Interviewer: The target is an LprI-like lysozyme inhibitor domain protein from Rhodobacterales: MIRYAFLALTLAGPAAAQDLAFSPEATETCLARDGADCIGRSADACMEETSGGSSTPVMGACFEKELSWWDDRLNTVYGKAMEAAKTADAAEGERPLTEQKALREMQRAWIAFRDAKCDWETVQWGGGTGAGPARLACLMQETGAQTRVLERRLEAR

The starting binder is a 93-residue minibinder: PPDFPPVFPSGDVDPATLRELVDAMAEWLREQADSPEGREAVRLLRRFVDSPRAQDPKKLSRVHRLMFKLAQSVISTGEIDPDVLAELREVAR

Predicted starting complex, target first:
């Protein structure tokens, strides 16, 4: 009873997540120019435009929004890369290491690496309230970077 | 193991609280990565908190977020992100 009431009060805490001013436009505009350092631009704009934007709950929520945007984009480009790999493998005939298998295994290893790297960076923040936003920022950066690797590779085919 | 960055306040800060955070960050940066970039970042932060600009809540919030990014960049790469330093130069002008 007390634990559920405490959790409910925590979940009903700041309305910052409900009132986030998040838009992917800053990131989309940067990518459309083939710009460098596009990852994090929408989270930055979100924090600038949202009330309480320097508080750890708002920073974390803004990072999580851009992370989700990159995750959706990563899933889309991974699907396209897998279809290209299927076509290439069909042209090559049977072999022990196919492009499909190598792509799938790379992505699985990358997920494990990302999670371990961001855990390692997060513990550097100790017990401070900045650790939560820092983890989400790390995940956002890593997920965005992997998305760009796959997108550039697909473009080069 | 290196010391962790200063504990970040969980809410909006006032200029006096930001000044205390700047002093703690200056010591932390000197211990972790004493560099020309780190010393410049500290000078810019001190210039900001001593200026009338620190009374503007939007600029105060922006500088507080830039301090988070400084800590993140040092933890992540061992270096200060040049874009963060450029933003500090702009806001502290």
């Amino acid at each position: 009873m007390i634990r559920y009431a405490f959790l409910a009060l925590t979940l009903a805490g700041p309305a910052a997540a409900q009132d986030l001013a998040f838009s992917p436009e800053a990131t989309e505009t940067c990518l459309a120019r083939d710009g460098a350092d596009c990852i994090g631009r929408s989270a930055d704009a979100c924090m600038e435009e949202t009330s309480g934007g320097s508080s750890t709950p708002v920073m974390g929520a803004c990072f999580e929004k851009e992370l989700s945007w990159w995750d959706d984009r990563l899933n889309t480009v991974y699907g396209k890369a897998m279809e290209a790999a299927k076509t290439a493998d069909a042209a090559e005939g049977e072999r022990p290491l196919t492009e499909q298998k190598a792509l799938r295994e790379m992505q699985r290893a990358w997920i494990a690496f990302r999670d371990a790297k961001c855990d390692w960076e997060t513990v550097q923040w100790g017990g401070g309230t900045g650790a939560g936003p820092a983890r989400l920022a790390c995940l956002m950066q890593e997920t965005g970077a992997q998305t760009r690797v796959l997108e550039r590779r697909l473009e080069a085919r | 193991p290196p010391d962790f960055p200063p504990v970040f306040p969980s809410g909006d800060v006032d200029p006096a609280t930001l000044r205390e955070l700047v002093d703690a960050m200056a010591e932390w940066l000197r211990e972790q990565a004493d560099s020309p970039e780190g010393r410049e970042a500290v000078r810019l932060l001190r210039r900001f908190v001593d200026s009338p600009r620190a009374q503007d809540p939007k600029k105060l919030s922006r500088v507080h977020r830039l301090m988070f990014k400084l800590a993140q960049s040092v933890i992540s790469t061992g270096e200060i992100d040049p874009d963060v330093l450029a933003e500090l130069r702009e806001v502290a002008r």

Where do they meet?

Designer: Mainly along the binder's third helix. Its Phe68 lies against target Met59, Phe63, Trp125, Pro133 and Ala134, while its Ala71 and Ile75 also rest on Trp125. Binder His64 and Arg65 meet target Ser54, and binder Lys69 forms a salt bridge with target Asp44. All structures and effects here are model predictions, untested by experiment.

Interviewer: What does Pro6Glu + Gln72Leu do to the binder?

Designer: It is predicted to boost binding, and both mutations carry forward. On the third helix, Gln72 only grazes the target, whereas leucine settles against target Trp125, Ala134 and Ala137. Position 6, in the binder's N-terminal loop, makes no lasting contact either way. A better hydrophobic fit is plausible, but the mutations' effects cannot be separated.

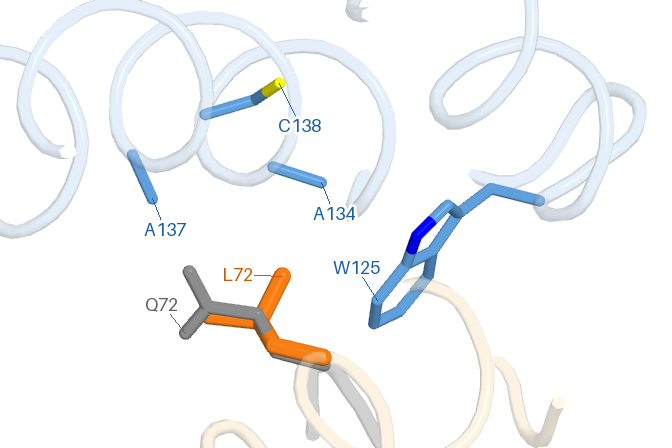
Gln72Leu beside target Trp125, Ala134, Ala137 and Cys138, with the old side chain gray, the new one orange and target residues blue. Dashes in these pictures mark polar contacts in a single prediction; the discussion ignores those that don't recur across predictions.

Interviewer: Building on that, what about Phe68Pro?

Designer: This is expected to hurt badly, and no reliable complex emerges. Proline removes the ring that spans the target's hydrophobic patch from Met59 to Ala134. Lacking a backbone NH, it probably disrupts the helix too.

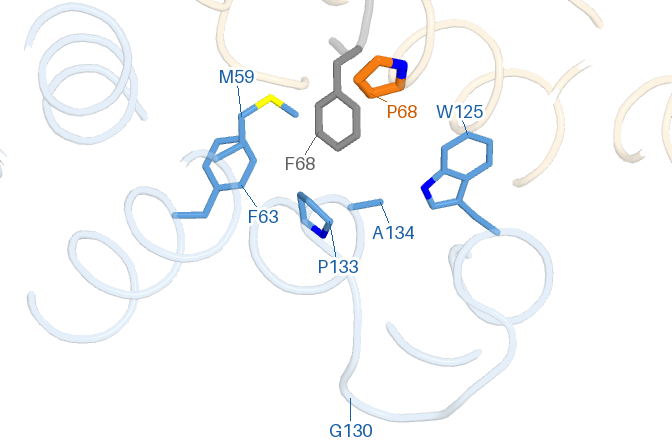
Phe68Pro with target Met59, Phe63, Trp125 and Pro133.

Interviewer: And Pro5Lys + Leu72Asn?

Designer: Predicted binding is essentially unchanged, so neither is kept. Loop residue Pro5 merely brushes target Gly130, while lysine lies against target Trp125 and hydrogen-bonds to the Gln124 backbone. Asn72 trades leucine's packing for a hydrogen bond to Trp125. A gain may offset a loss, or both may be neutral.

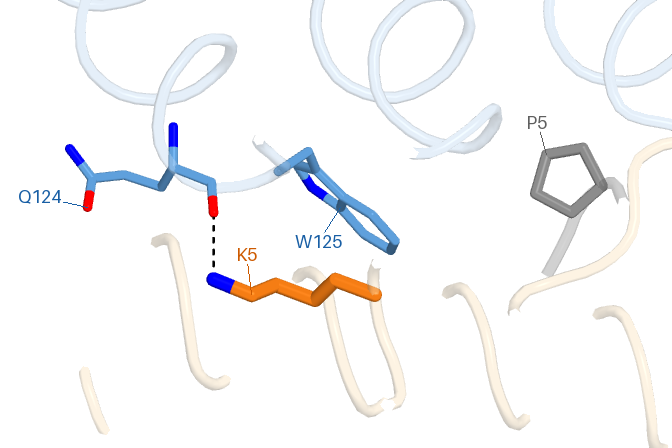
Pro5Lys near target Gln124 and Trp125, with the old binder laid onto the new pose.

Interviewer: How does Phe68Ala + Leu72Ile fare?

Designer: It is predicted to diminish binding sharply, leaving the binder's placement uncertain. Alanine cannot fill the phenyl ring's space, and isoleucine's branching near the backbone may fit target Trp125 differently from leucine. The missing ring is the likelier cause, though this design cannot show that.

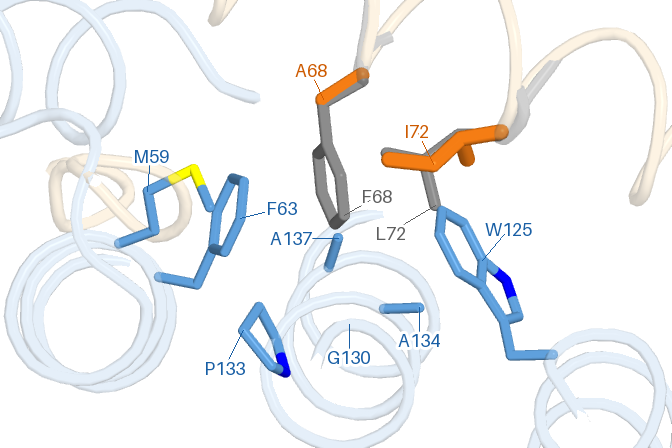
Phe68Ala + Leu72Ile laid onto the earlier pose, with target Met59, Phe63, Trp125 and Ala137.

Interviewer: What happens with Ala71Glu?

Designer: Expect it to hurt severely. Alanine's methyl group sits against target Trp125, and with glutamate there is no dependable pose. A longer, charged side chain probably lacks room, and it brings negative charge near target Glu121.

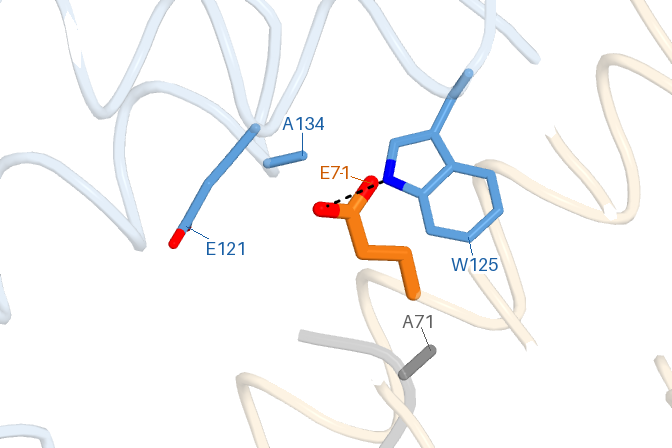
Ala71Glu with target Glu121, Trp125 and Ala134.

Interviewer: What about Gly11His + Ile75Arg?

Designer: The pair is predicted to diminish binding greatly. Loop residue Gly11 skims target Ser54 and Ser55, and histidine skims only Ser55. Ile75 rests on target Glu121, Gln124 and Trp125, but arginine keeps only Gln124, hydrogen-bonding to its backbone. Binder Phe8 gains contact with target Thr56, apparently too little to compensate.

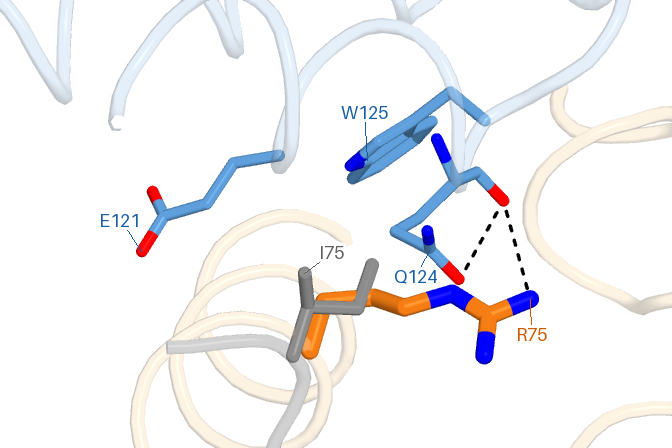
Ile75Arg with target Glu121, Gln124 and Trp125.

Interviewer: And Lys69Phe + Ala71Met?

Designer: Together they are expected to hurt a great deal, with no trustworthy pose. Phenylalanine cannot replace lysine's salt bridge to target Asp44, and methionine adds bulk where alanine meets target Trp125. Either could be responsible.

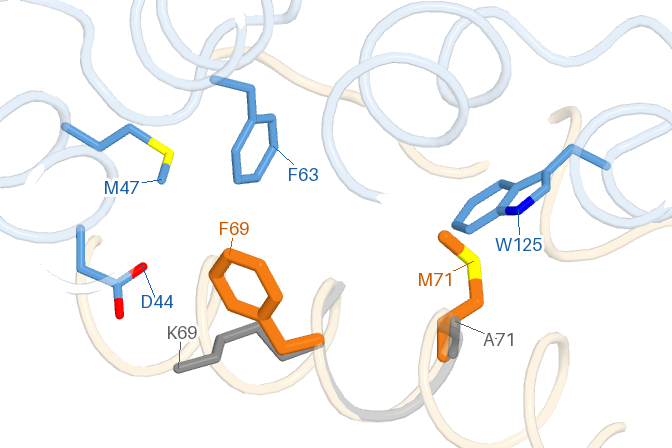
Lys69Phe + Ala71Met laid onto the earlier pose, with target Asp44, Met47, Phe63 and Trp125.

Interviewer: Does Ile75Leu change anything?

Designer: It makes no real difference to predicted binding, so isoleucine stays. Leucine loses target Glu121 but still covers Gln124 and Trp125, and binder Phe8 picks up target Thr56. Either aliphatic shape seems to serve.

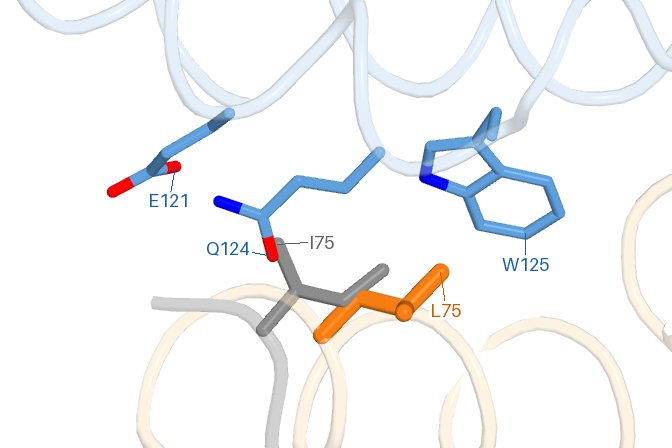
Ile75Leu with target Glu121, Gln124 and Trp125.

Interviewer: What does Phe68Met do?

Designer: It is predicted to diminish binding drastically, and the binder finds no convincing position. Methionine is hydrophobic, but also narrow and flexible. The patch around target Met59, Phe63 and Trp125 seems to need a broad, rigid ring, which also fits the proline and alanine results.

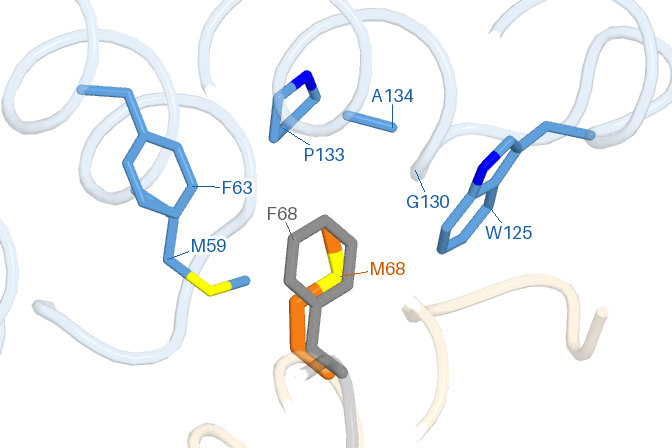
Phe68Met with target Met59, Phe63, Trp125 and Pro133.

Interviewer: And Ile75Arg alone?

Designer: By itself it is expected to hurt badly. Arginine again bonds to the backbone of target Gln124 but gives up isoleucine's packing, including on Trp125. Binder Arg65 gains contact with target Gly53. So the earlier loss needs no contribution from Gly11His, and nonpolar cover probably matters more here than a hydrogen bond.

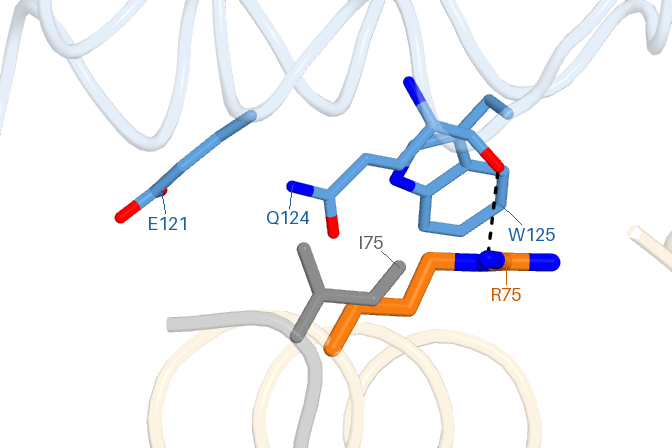
Ile75Arg as a single mutation, with target Glu121, Gln124 and Trp125.

Interviewer: What about Glu6Arg?

Designer: This is predicted to boost binding substantially and becomes the best design so far. Glutamate has no stable contact, whereas arginine lies against target Gly126, and binder Phe8 now reaches target Thr56 and Met59. The loop appears better seated. Replacing a negative charge with a positive one may also suit this acidic target, although Arg6 forms no salt bridge.

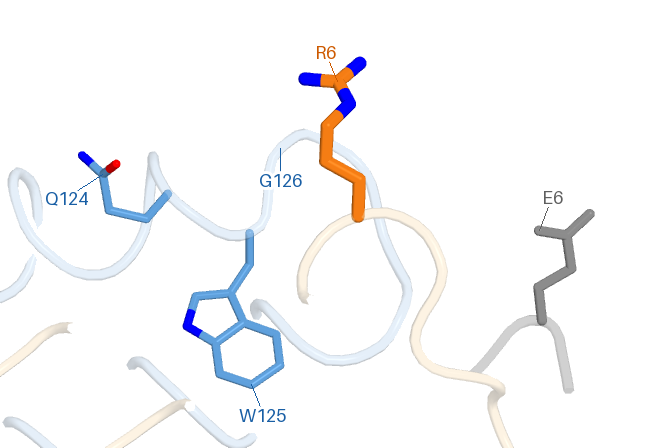
Glu6Arg near target Gln124, Trp125 and Gly126, with the old binder laid onto the new pose.

Interviewer: With Arg6 in place, how does His64Lys fare?

Designer: It is expected to help, and it joins the best design so far. Both side chains, on the third helix, lie against target Ser54 and hydrogen-bond to its backbone, so the contacts don't explain the gain. Lysine's more consistent positive charge may contribute.

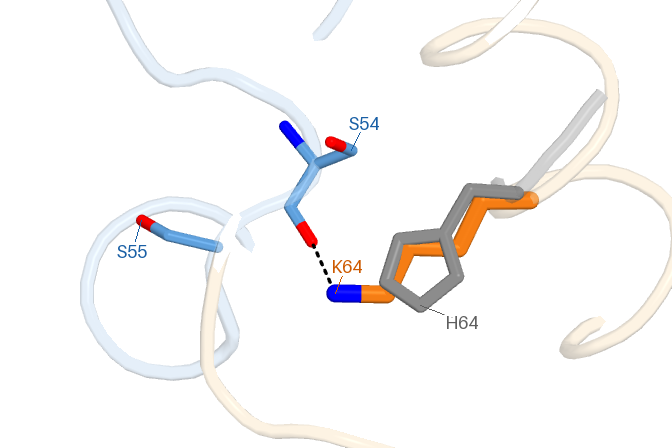
His64Lys with target Ser54 and Ser55.

Interviewer: And Arg62Asn + Lys64His?

Designer: A steep drop: the pair is predicted to diminish binding. The restored histidine only grazes target Ser54, without the hydrogen bond, and binder Arg65 loses Ser54 too. Position 62, on the same helix, has no persistent contact before or after. Undoing Lys64 probably explains part of it, and losing Arg62's charge may add to that.

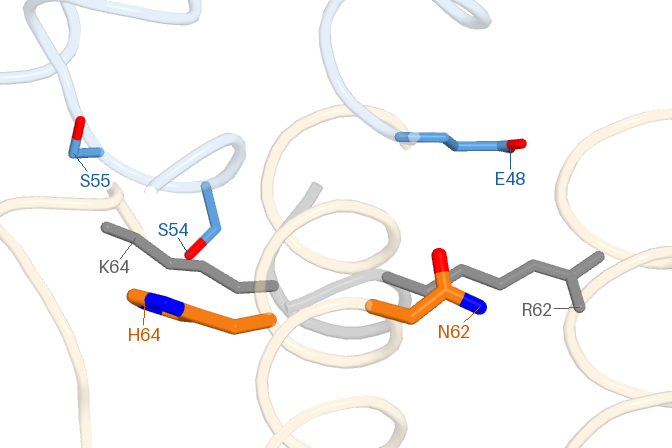
Arg62Asn + Lys64His with target Glu48, Ser54 and Ser55.

Interviewer: What happens with Phe8Arg + Phe68Met?

Designer: It is expected to hurt heavily, and no credible complex forms. Phe8 rests on target Thr56, Met59 and Trp125, with a backbone hydrogen bond to Thr129, so both rings on the hydrophobic patch disappear. Since Phe68Met alone already gives a large predicted loss, this says little about Arg8.

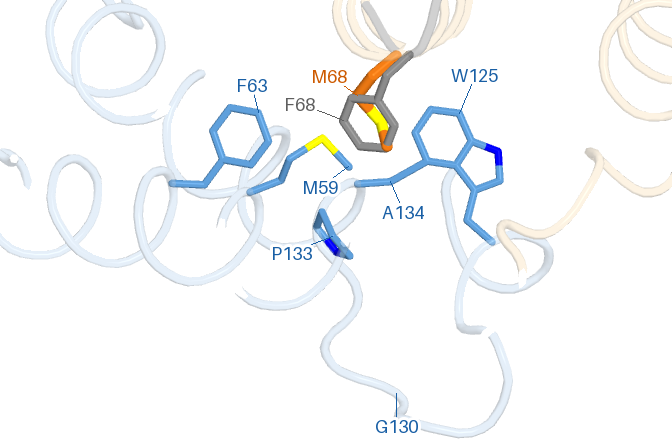
Phe68Met, from the Phe8Arg + Phe68Met design, with target Met59, Phe63 and Trp125.

Interviewer: How about Leu72Lys?

Designer: That is predicted to diminish binding. Lysine gains a salt bridge to target Glu121 and keeps Ala137, but loses leucine's contacts with Trp125 and Ala134. Binder Arg65 also loses its salt bridge to target Glu48. The new ion pair apparently cannot repay those losses, so added positive charge is not always useful.

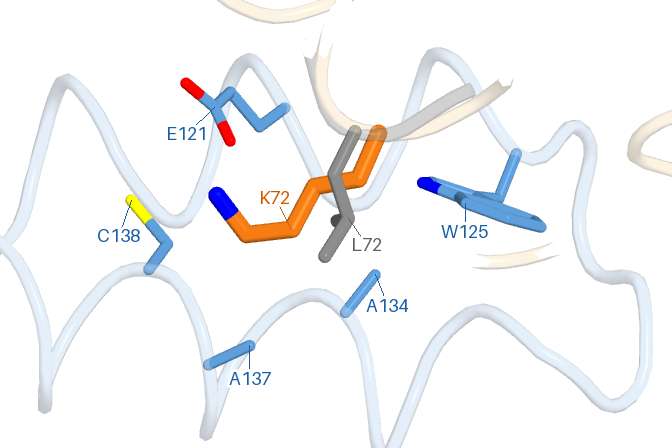
Leu72Lys with target Glu121, Trp125, Ala134 and Ala137.

Interviewer: And Arg65Glu?

Designer: The reversal is expected to hurt greatly, leaving the pose unresolved. Arginine runs along target Met47, Ser54 and Met59 and pairs with Glu48. The shorter glutamate probably packs less well, and it would repel that acidic partner.

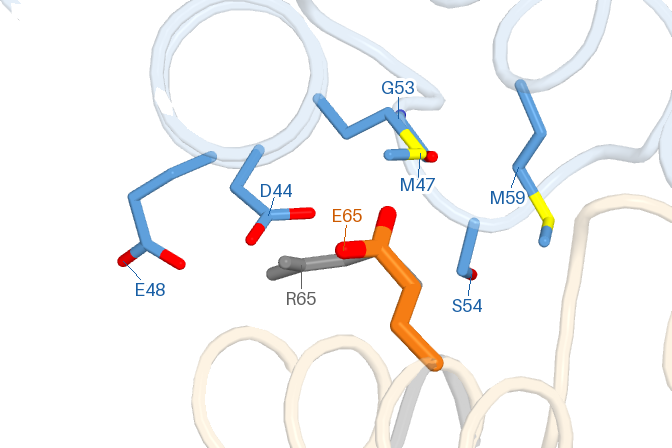
Arg65Glu laid onto the earlier pose, with target Met47, Glu48, Ser54 and Met59.

Interviewer: What does Ala71Gln do?

Designer: It is predicted to diminish binding markedly. Glutamine still touches target Trp125, but binder Phe8 loses target Met59, and binder Arg65 loses its bridge to target Glu48. The extra bulk may shift the whole binder. Glutamine is neutral, so size looks like the problem it shares with glutamate and methionine.

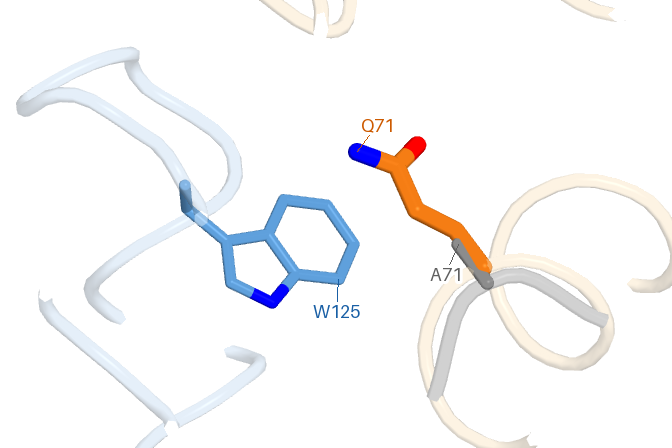
Ala71Gln with target Trp125.

Interviewer: And Phe8Tyr?

Designer: Predicted binding stays about level, and phenylalanine remains. Tyrosine keeps the contacts with target Thr56, Met59 and Trp125 and the backbone bond to Thr129. Its hydroxyl seems tolerated but adds nothing evident.

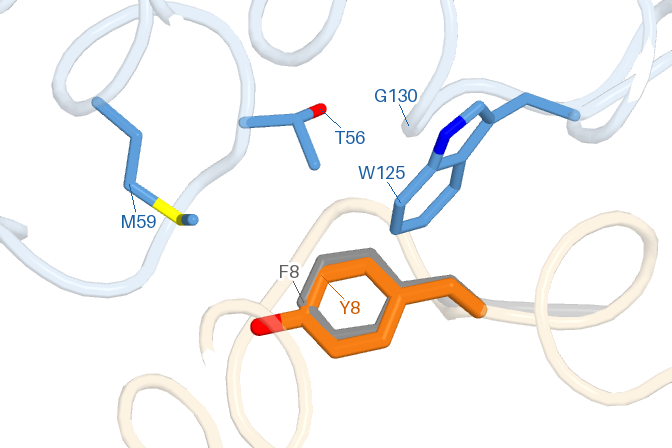
Phe8Tyr with target Thr56, Met59, Trp125 and Gly130.

Interviewer: Which design is best overall?

Designer: The one carrying Pro6Arg + His64Lys + Gln72Leu, which is predicted to bind far better than the start, with a confidently modelled interface: PPDFPRVFPSGDVDPATLRELVDAMAEWLREQADSPEGREAVRLLRRFVDSPRAQDPKKLSRVKRLMFKLALSVISTGEIDPDVLAELREVAR

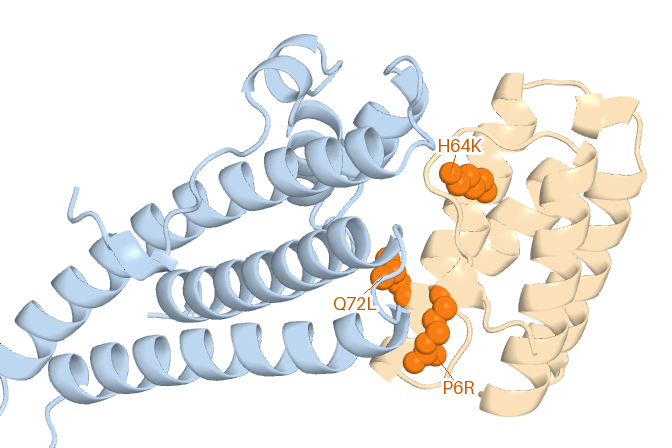
The final complex, with the target pale blue, the binder pale orange and side chains that differ from the start as orange spheres.

Interviewer: So what does this target want from a binder?

Designer: The predictions favor close, nonpolar cover of target Trp125 and the patch beside it. On the binder's third helix, that means phenylalanine at 68, a small alanine at 71, and isoleucine or leucine at 75. Leucine suits 72, although asparagine is tolerated alongside Lys5. The binder's N-terminal loop adds an aromatic ring at 8, either phenylalanine or tyrosine.

Around that core, they favor well-placed positive side chains: binder Arg6 by target Gly126, Lys64 at target Ser54, and Arg65 paired with target Glu48. Binder Lys69 pairs with target Asp44, though its contribution is never isolated. They argue against replacing the ring at 68 with a nonaromatic residue, enlarging 71, making 65 acidic, or trading the packing at 72 or 75 for a charged side chain.